# A minibinder against the CRISPR protein Cmr5

The target is the bacterial CRISPR type III-B/RAMP module-associated protein Cmr5: MASVSFQQTKEQQRAKAAWADVQAVDRKSPEVKRKYRGLVLKLPVMILTNGLGQALAFLKSKGKGDADDPHEIVYAHLQNWLFREIRWTGASQPTLIERVFNTTSETYRQATTEALSYLHWLRRFAEAVLPEPEEE

The starting design is a 77-residue minibinder: DEEDEEEDEFDAFIKSHSGPLFQIVDKFMDRLIKVFKKTKNKEAFDKLLEILLKLLGTGKLDEELVKEFEEALKEMQ

The site is mostly helical. The binder's first helix lies against target Leu48, Leu116, His120 and Arg123, its second runs along target His120 to Ala128, and its third reaches target Glu11, Gln12, Trp19 and Phe125. All structures and binding effects here are computed predictions, with no laboratory measurement behind them. Each variant is built on, and compared with, the best design so far, called the baseline.

## The second and third helices

The Ile33Val change seems, in the prediction, to make no difference. Binder Ile33 rests against target Arg124 and Ala128, and valine, one carbon shorter, keeps only Ala128. Elsewhere, binder Lys42 gains a salt bridge to target Asp26. The starting design remains the baseline.

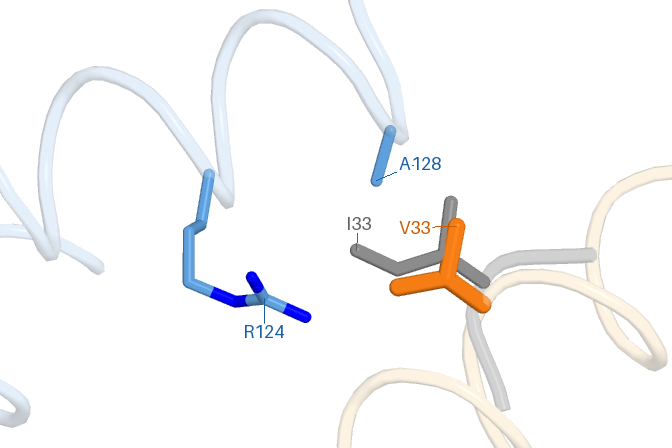
Binder Ile33Val beside target Arg124 and Ala128, with the old side chain gray, the new one orange and target residues blue. In every panel, a dashed line is a polar contact in that particular model; the description keeps to bonds found in a majority of the models.

The predicted effect of Leu49Asn + Gly57Ala is weaker engagement. Binder Leu49 sits against target Trp19 and Phe125, whereas asparagine holds only Phe125. Ala57 leans more firmly on target Gln12 than glycine does, but binder Leu53 loses its backbone hydrogen bond to that residue. A polar amide probably suits the aromatic surface poorly, though either change could be responsible.

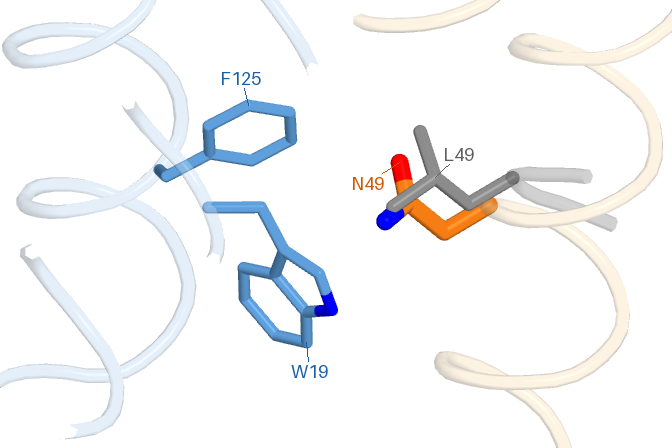
Binder Leu49Asn with target Trp19 and Phe125.

Asp11Glu + Phe45Leu is neutral for predicted binding. Binder position 11 gives up its salt bridge to target Arg123, while binder Glu7 picks one up. Phe45 contacts target Trp19 and Ala128, but the smaller leucine only grazes Ala128 and Val129. Glu7 may offset part of the loss, and neither change is kept.

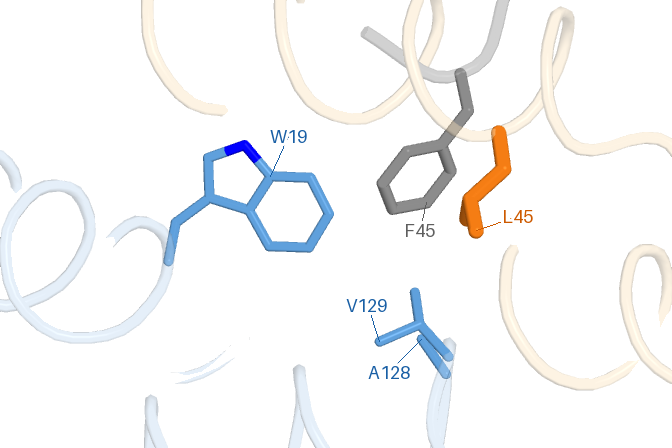
Binder Phe45Leu with target Trp19, Ala128 and Val129.

Under Leu53Phe, the interface is predicted to become much stronger. Leucine's one steady interaction is the backbone hydrogen bond to target Gln12. Phenylalanine keeps it and adds contacts with target Ala15, Lys16, Trp19 and Phe125. The ring likely fills a nonpolar space that leucine leaves open, bounded by aromatic side chains and the aliphatic stem of the lysine. This variant becomes the baseline.

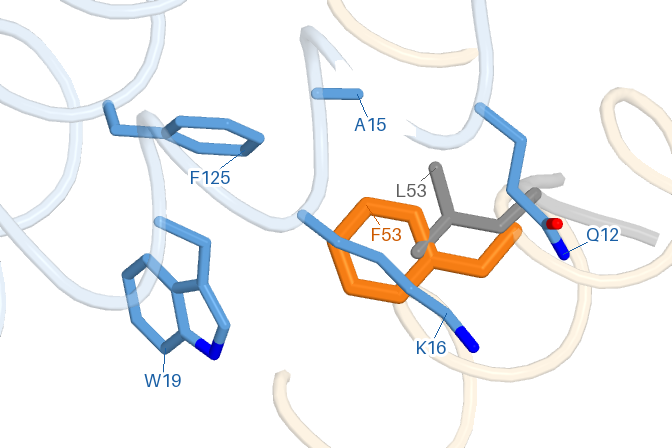
Binder Leu53Phe among target Gln12, Ala15, Lys16, Trp19 and Phe125.

Ile14Leu + Leu56Ile seems to hurt modelled binding. Binder position 14 touches target His120 either way. Ile56 retains leucine's contacts with target Glu11, Gln12 and Trp121, but loses a backbone hydrogen bond to target Thr9. Branching next to the backbone may disturb the helix here, although the two changes are not separated.

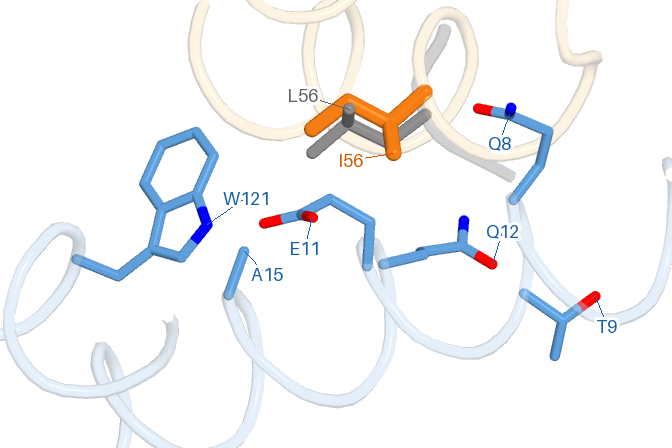
Binder Leu56Ile near target Thr9, Glu11, Gln12 and Trp121.

With Asp30Glu + Phe53Met, predicted engagement is comparable to the baseline. Binder Glu30 preserves the salt bridge to target Arg124 and also lies along its side chain. Met53 keeps target Gln12, Ala15 and Lys16 but lets go of Trp19 and Phe125. Either a flexible nonpolar chain does much of the ring's job, or Glu30 compensates. The baseline keeps Asp30 and Phe53.

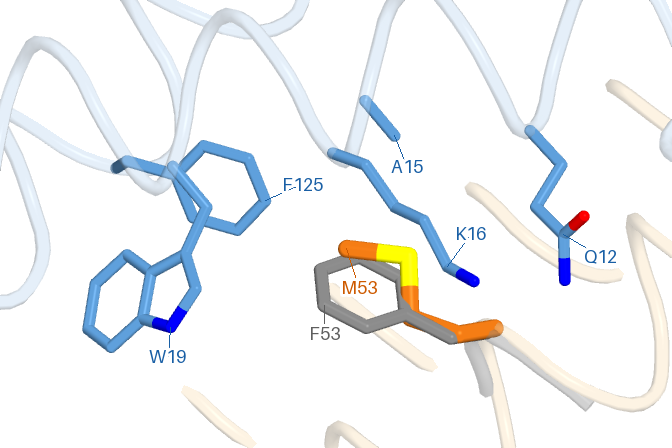
Binder Phe53Met with target Gln12, Ala15, Lys16, Trp19 and Phe125.

Asp26Asn + Leu49Phe hurts predicted binding badly. In the baseline, binder Asp26 hydrogen-bonds to target His120 and forms a salt bridge with Arg124, while Leu49 meets target Trp19 and Phe125. The variant cannot be placed reliably on the target, so its contacts are unknown. Removing the charge could be costly, as could crowding another ring beside binder Phe53.

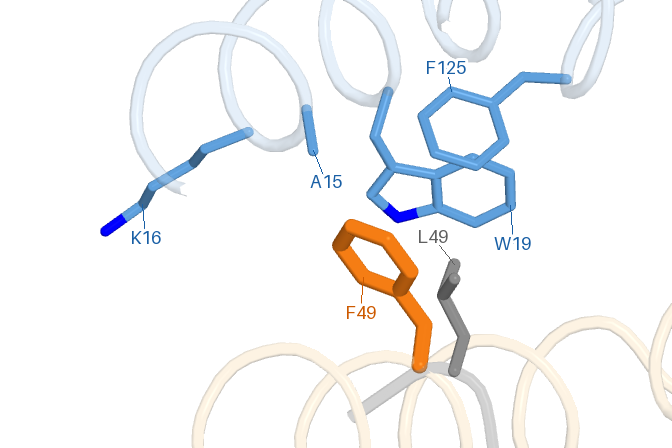
Binder Leu49Phe with target Ala15, Lys16, Trp19 and Phe125.

Under Asp26Ala alone, the interface is expected to weaken. Alanine loses both the hydrogen bond and the salt bridge, and merely brushes target His120, Trp121 and Arg124. This suggests that the binder's carboxylate matters here, which fits the asparagine result without showing how much of that larger drop comes from position 26.

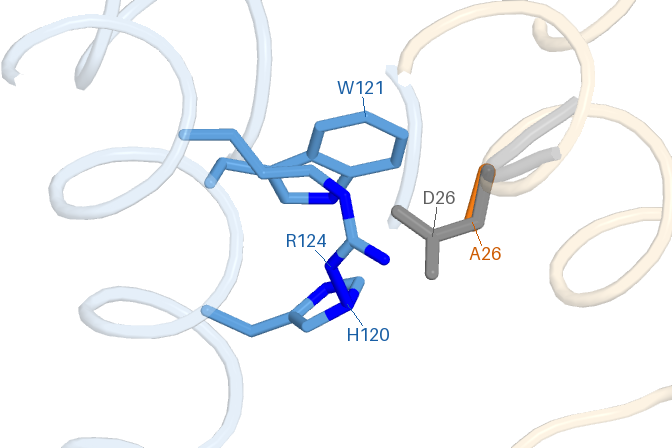
Binder Asp26Ala facing target His120, Trp121 and Arg124.

Glu9Tyr + Gly57Ala appears to hurt in the prediction. Binder Tyr9 contacts target Leu48, as glutamate does. Gly57 skims target Gln7, Thr9 and Gln12, and alanine skims only Gln12. These small differences do not explain the decline. Both variants carrying Ala57 fare worse, which casts suspicion on the added methyl group, but it is never tested alone.

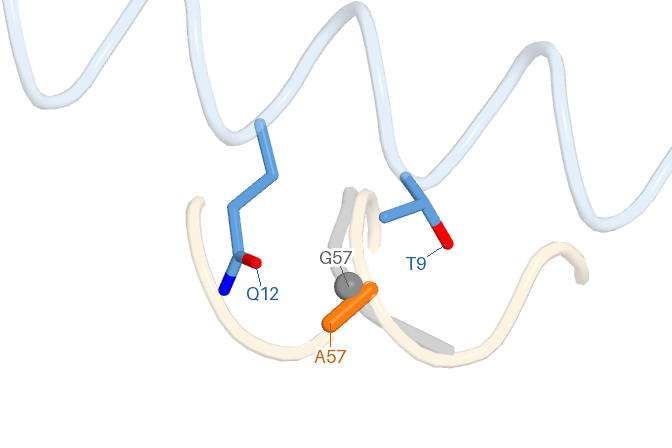
Binder Gly57Ala beside target Thr9 and Gln12.

The computed effect of Phe53Tyr is reduced engagement. Tyrosine keeps target Gln12, Ala15 and Lys16 but loses Trp19 and Phe125, while binder Phe36 gains target Val129. Methionine loses the same aromatic partners with no net penalty in its paired variant, so the missing contacts may not be the whole story. The hydroxyl is plausibly hard to accommodate in this nonpolar space.

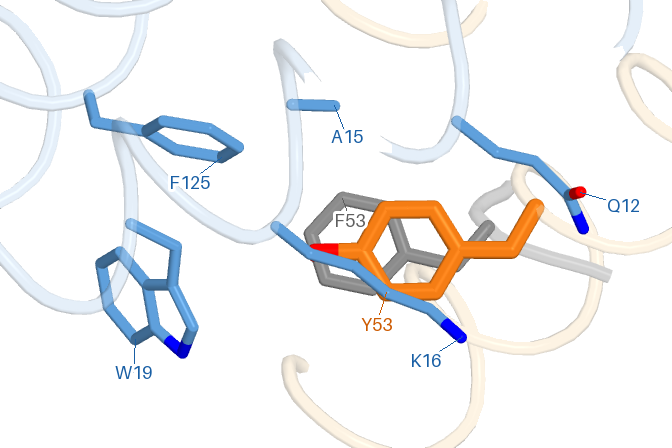
Binder Phe53Tyr among target Gln12, Ala15, Lys16, Trp19 and Phe125.

## Around target Trp121, Arg123 and Arg124

Glu2Phe + Phe22Met helps predicted binding. Binder position 2, in a loop, has no lasting target contact with either residue. Met22 keeps phenylalanine's contacts with target Glu11 and Trp121 and drops His120. Nearby, binder Val25 now reaches target Trp121, and binder Asp26 gains a backbone hydrogen bond with target Arg124. The slimmer methionine may let the helix settle closer, though a contribution from Phe2 cannot be excluded. Both changes enter the baseline.

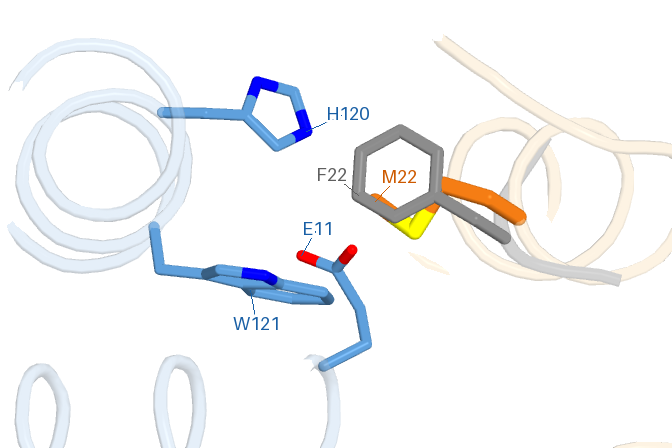
Binder Phe22Met with target Glu11, His120 and Trp121.

Under Met22Asn, the modelled interface becomes weaker. Asparagine adds a hydrogen bond to target Glu11 but no longer touches Trp121, and the interactions just gained by binder Val25 and Asp26 disappear. Phenylalanine and methionine both reach the tryptophan, so nonpolar coverage of it seems worth more than the new hydrogen bond.

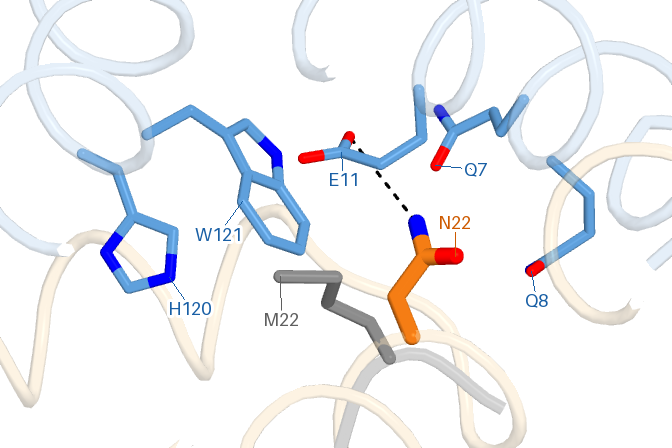
Binder Met22Asn near target Glu11, His120 and Trp121.

Asp11Asn seems to do nothing to predicted binding. The neutral amide loses the salt bridge to target Arg123, and binder Glu7 again steps in. Binder Glu6 also gains target Val45, while binder Phe13 loses target Leu48. As with Asp11Glu, the acidic first helix appears able to supply another partner for the arginine. Asp11 stays.

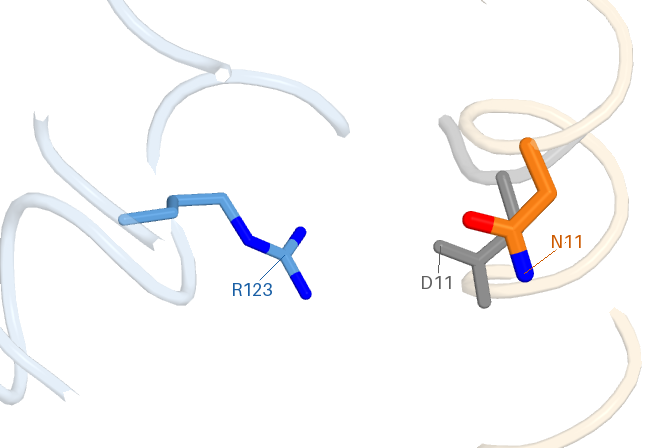
Binder Asp11Asn beside target Arg123.

With Asp30Ile + Thr58Lys, predicted engagement improves. Binder Ile30 trades a salt bridge with target Arg124 for nonpolar contact with the same residue, and binder Ile33 gains target Glu127. Thr58 only grazes target Phe6, and lysine makes no steady contact. Binder Val25 loses target Trp121, and binder Asp26 loses its backbone hydrogen bond. Since Asp26 still pairs with the arginine's charge, covering its aliphatic stem may be the better use of position 30, but Lys58 could also contribute. Both changes are carried forward.

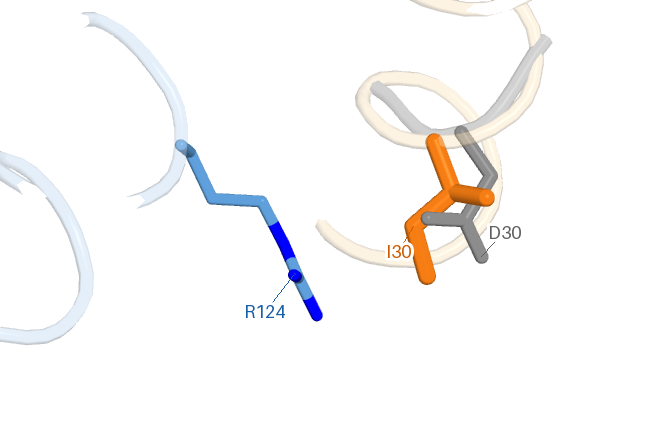
Binder Asp30Ile against target Arg124.

## The first helix and the patch at target Ala128

Glu7Asn is neutral for computed binding. In this baseline, binder Glu7 has no persistent target partner, and asparagine only brushes target Leu41 and Arg123. With binder Asp11 in place, this peripheral charge seems dispensable. The change is not kept.

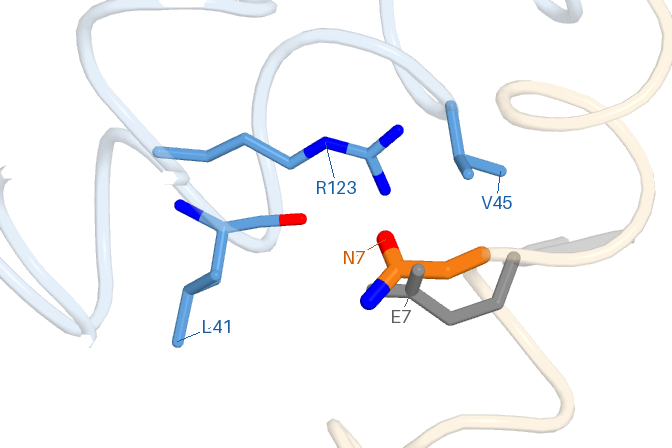
Binder Glu7Asn near target Leu41, Val45 and Arg123.

Under Glu7Asn + Lys54Ala, the interface is predicted to be neither stronger nor weaker. Binder Asn7 now grazes target Val45, and position 54 makes only glancing contact with target Gln12, whether lysine or alanine. Neither side chain appears to carry much of the interface, and the baseline stands.

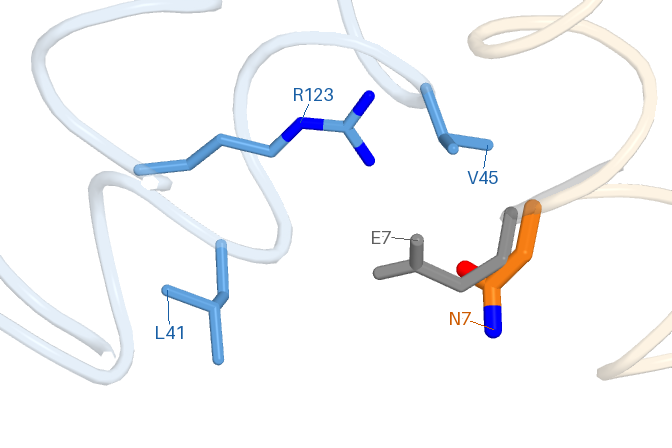
Binder Glu7Asn, from the paired variant, with target Leu41, Val45 and Arg123.

Phe13Trp + Met29Leu seems to leave modelled binding unchanged. Binder Trp13 meets the same target residues as phenylalanine, Leu48, Thr113 and Leu116, so the larger ring finds no new partner. Leu29 keeps target Arg124 and Phe125 and adds Trp121, while binder Ile33 loses target Glu127. Both positions appear to tolerate another hydrophobic residue, but neither change is adopted.

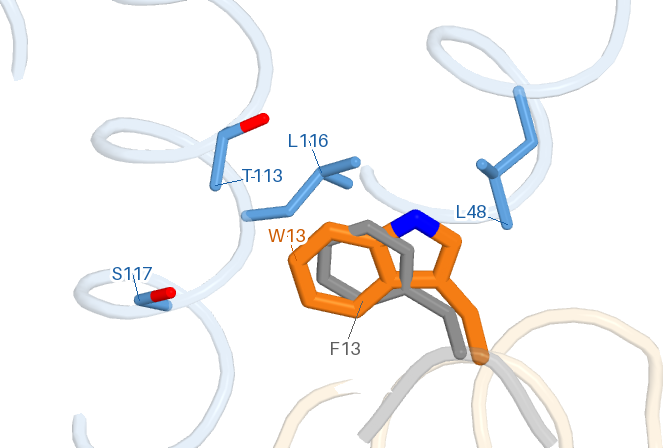
Binder Phe13Trp with target Leu48, Thr113, Leu116 and Ser117.

The predicted effect of Phe36Ala is weaker engagement. Binder Phe36 covers target Ala128, which alanine scarcely reaches. Binder Lys37 also loses its hydrogen bond to the backbone of target Glu127, and binder Glu9 loses target Leu48, although binder Val25 regains target Trp121. The ring probably both covers the small target residue and helps seat this part of the helix.

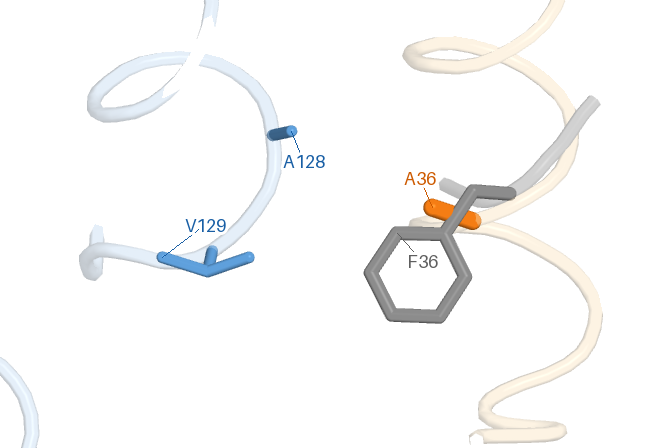
Binder Phe36Ala beside target Ala128 and Val129.

## The complete interface

The best design carries Glu2Phe + Phe22Met + Asp30Ile + Leu53Phe + Thr58Lys. It is predicted to bind far better than the start, with a confidently modelled interface.

Its sequence is: DFEDEEEDEFDAFIKSHSGPLMQIVDKFMIRLIKVFKKTKNKEAFDKLLEILFKLLGKGKLDEELVKEFEEALKEMQ

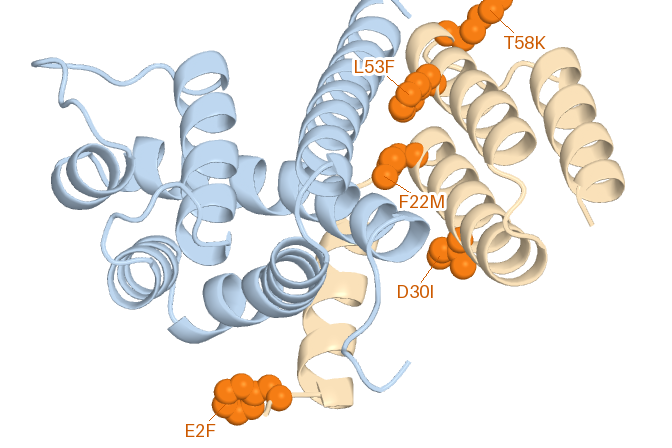
The final complex, with the target pale blue, the binder pale orange and side chains that differ from the start as orange spheres.

The predictions favor broad nonpolar coverage of Cmr5 with a well-placed negative charge. The clearest gain comes from phenylalanine at binder position 53, against target Ala15, Lys16, Trp19 and Phe125. Binder position 26 favors aspartate, facing target His120 and Arg124. Position 22 favors a hydrophobic chain that reaches target Trp121, and position 36 a bulky one over target Ala128. Met22 and Ile30 belong to the best design, though each arrives with a second change.

Binder Phe10 and Phe13 cover target Leu48 and Leu116, with Phe10 never varied, while binder Met29, Ile33, Phe45, Leu49 and Leu56 extend the nonpolar face. Binder positions 7, 11 and 54 look forgiving.

The predictions argue against tyrosine at binder position 53, asparagine at 22, and alanine at 26 or 36. On the less direct evidence of paired changes, they also favor keeping Leu49, Leu56 and Gly57, and avoiding asparagine or phenylalanine at 49 in particular.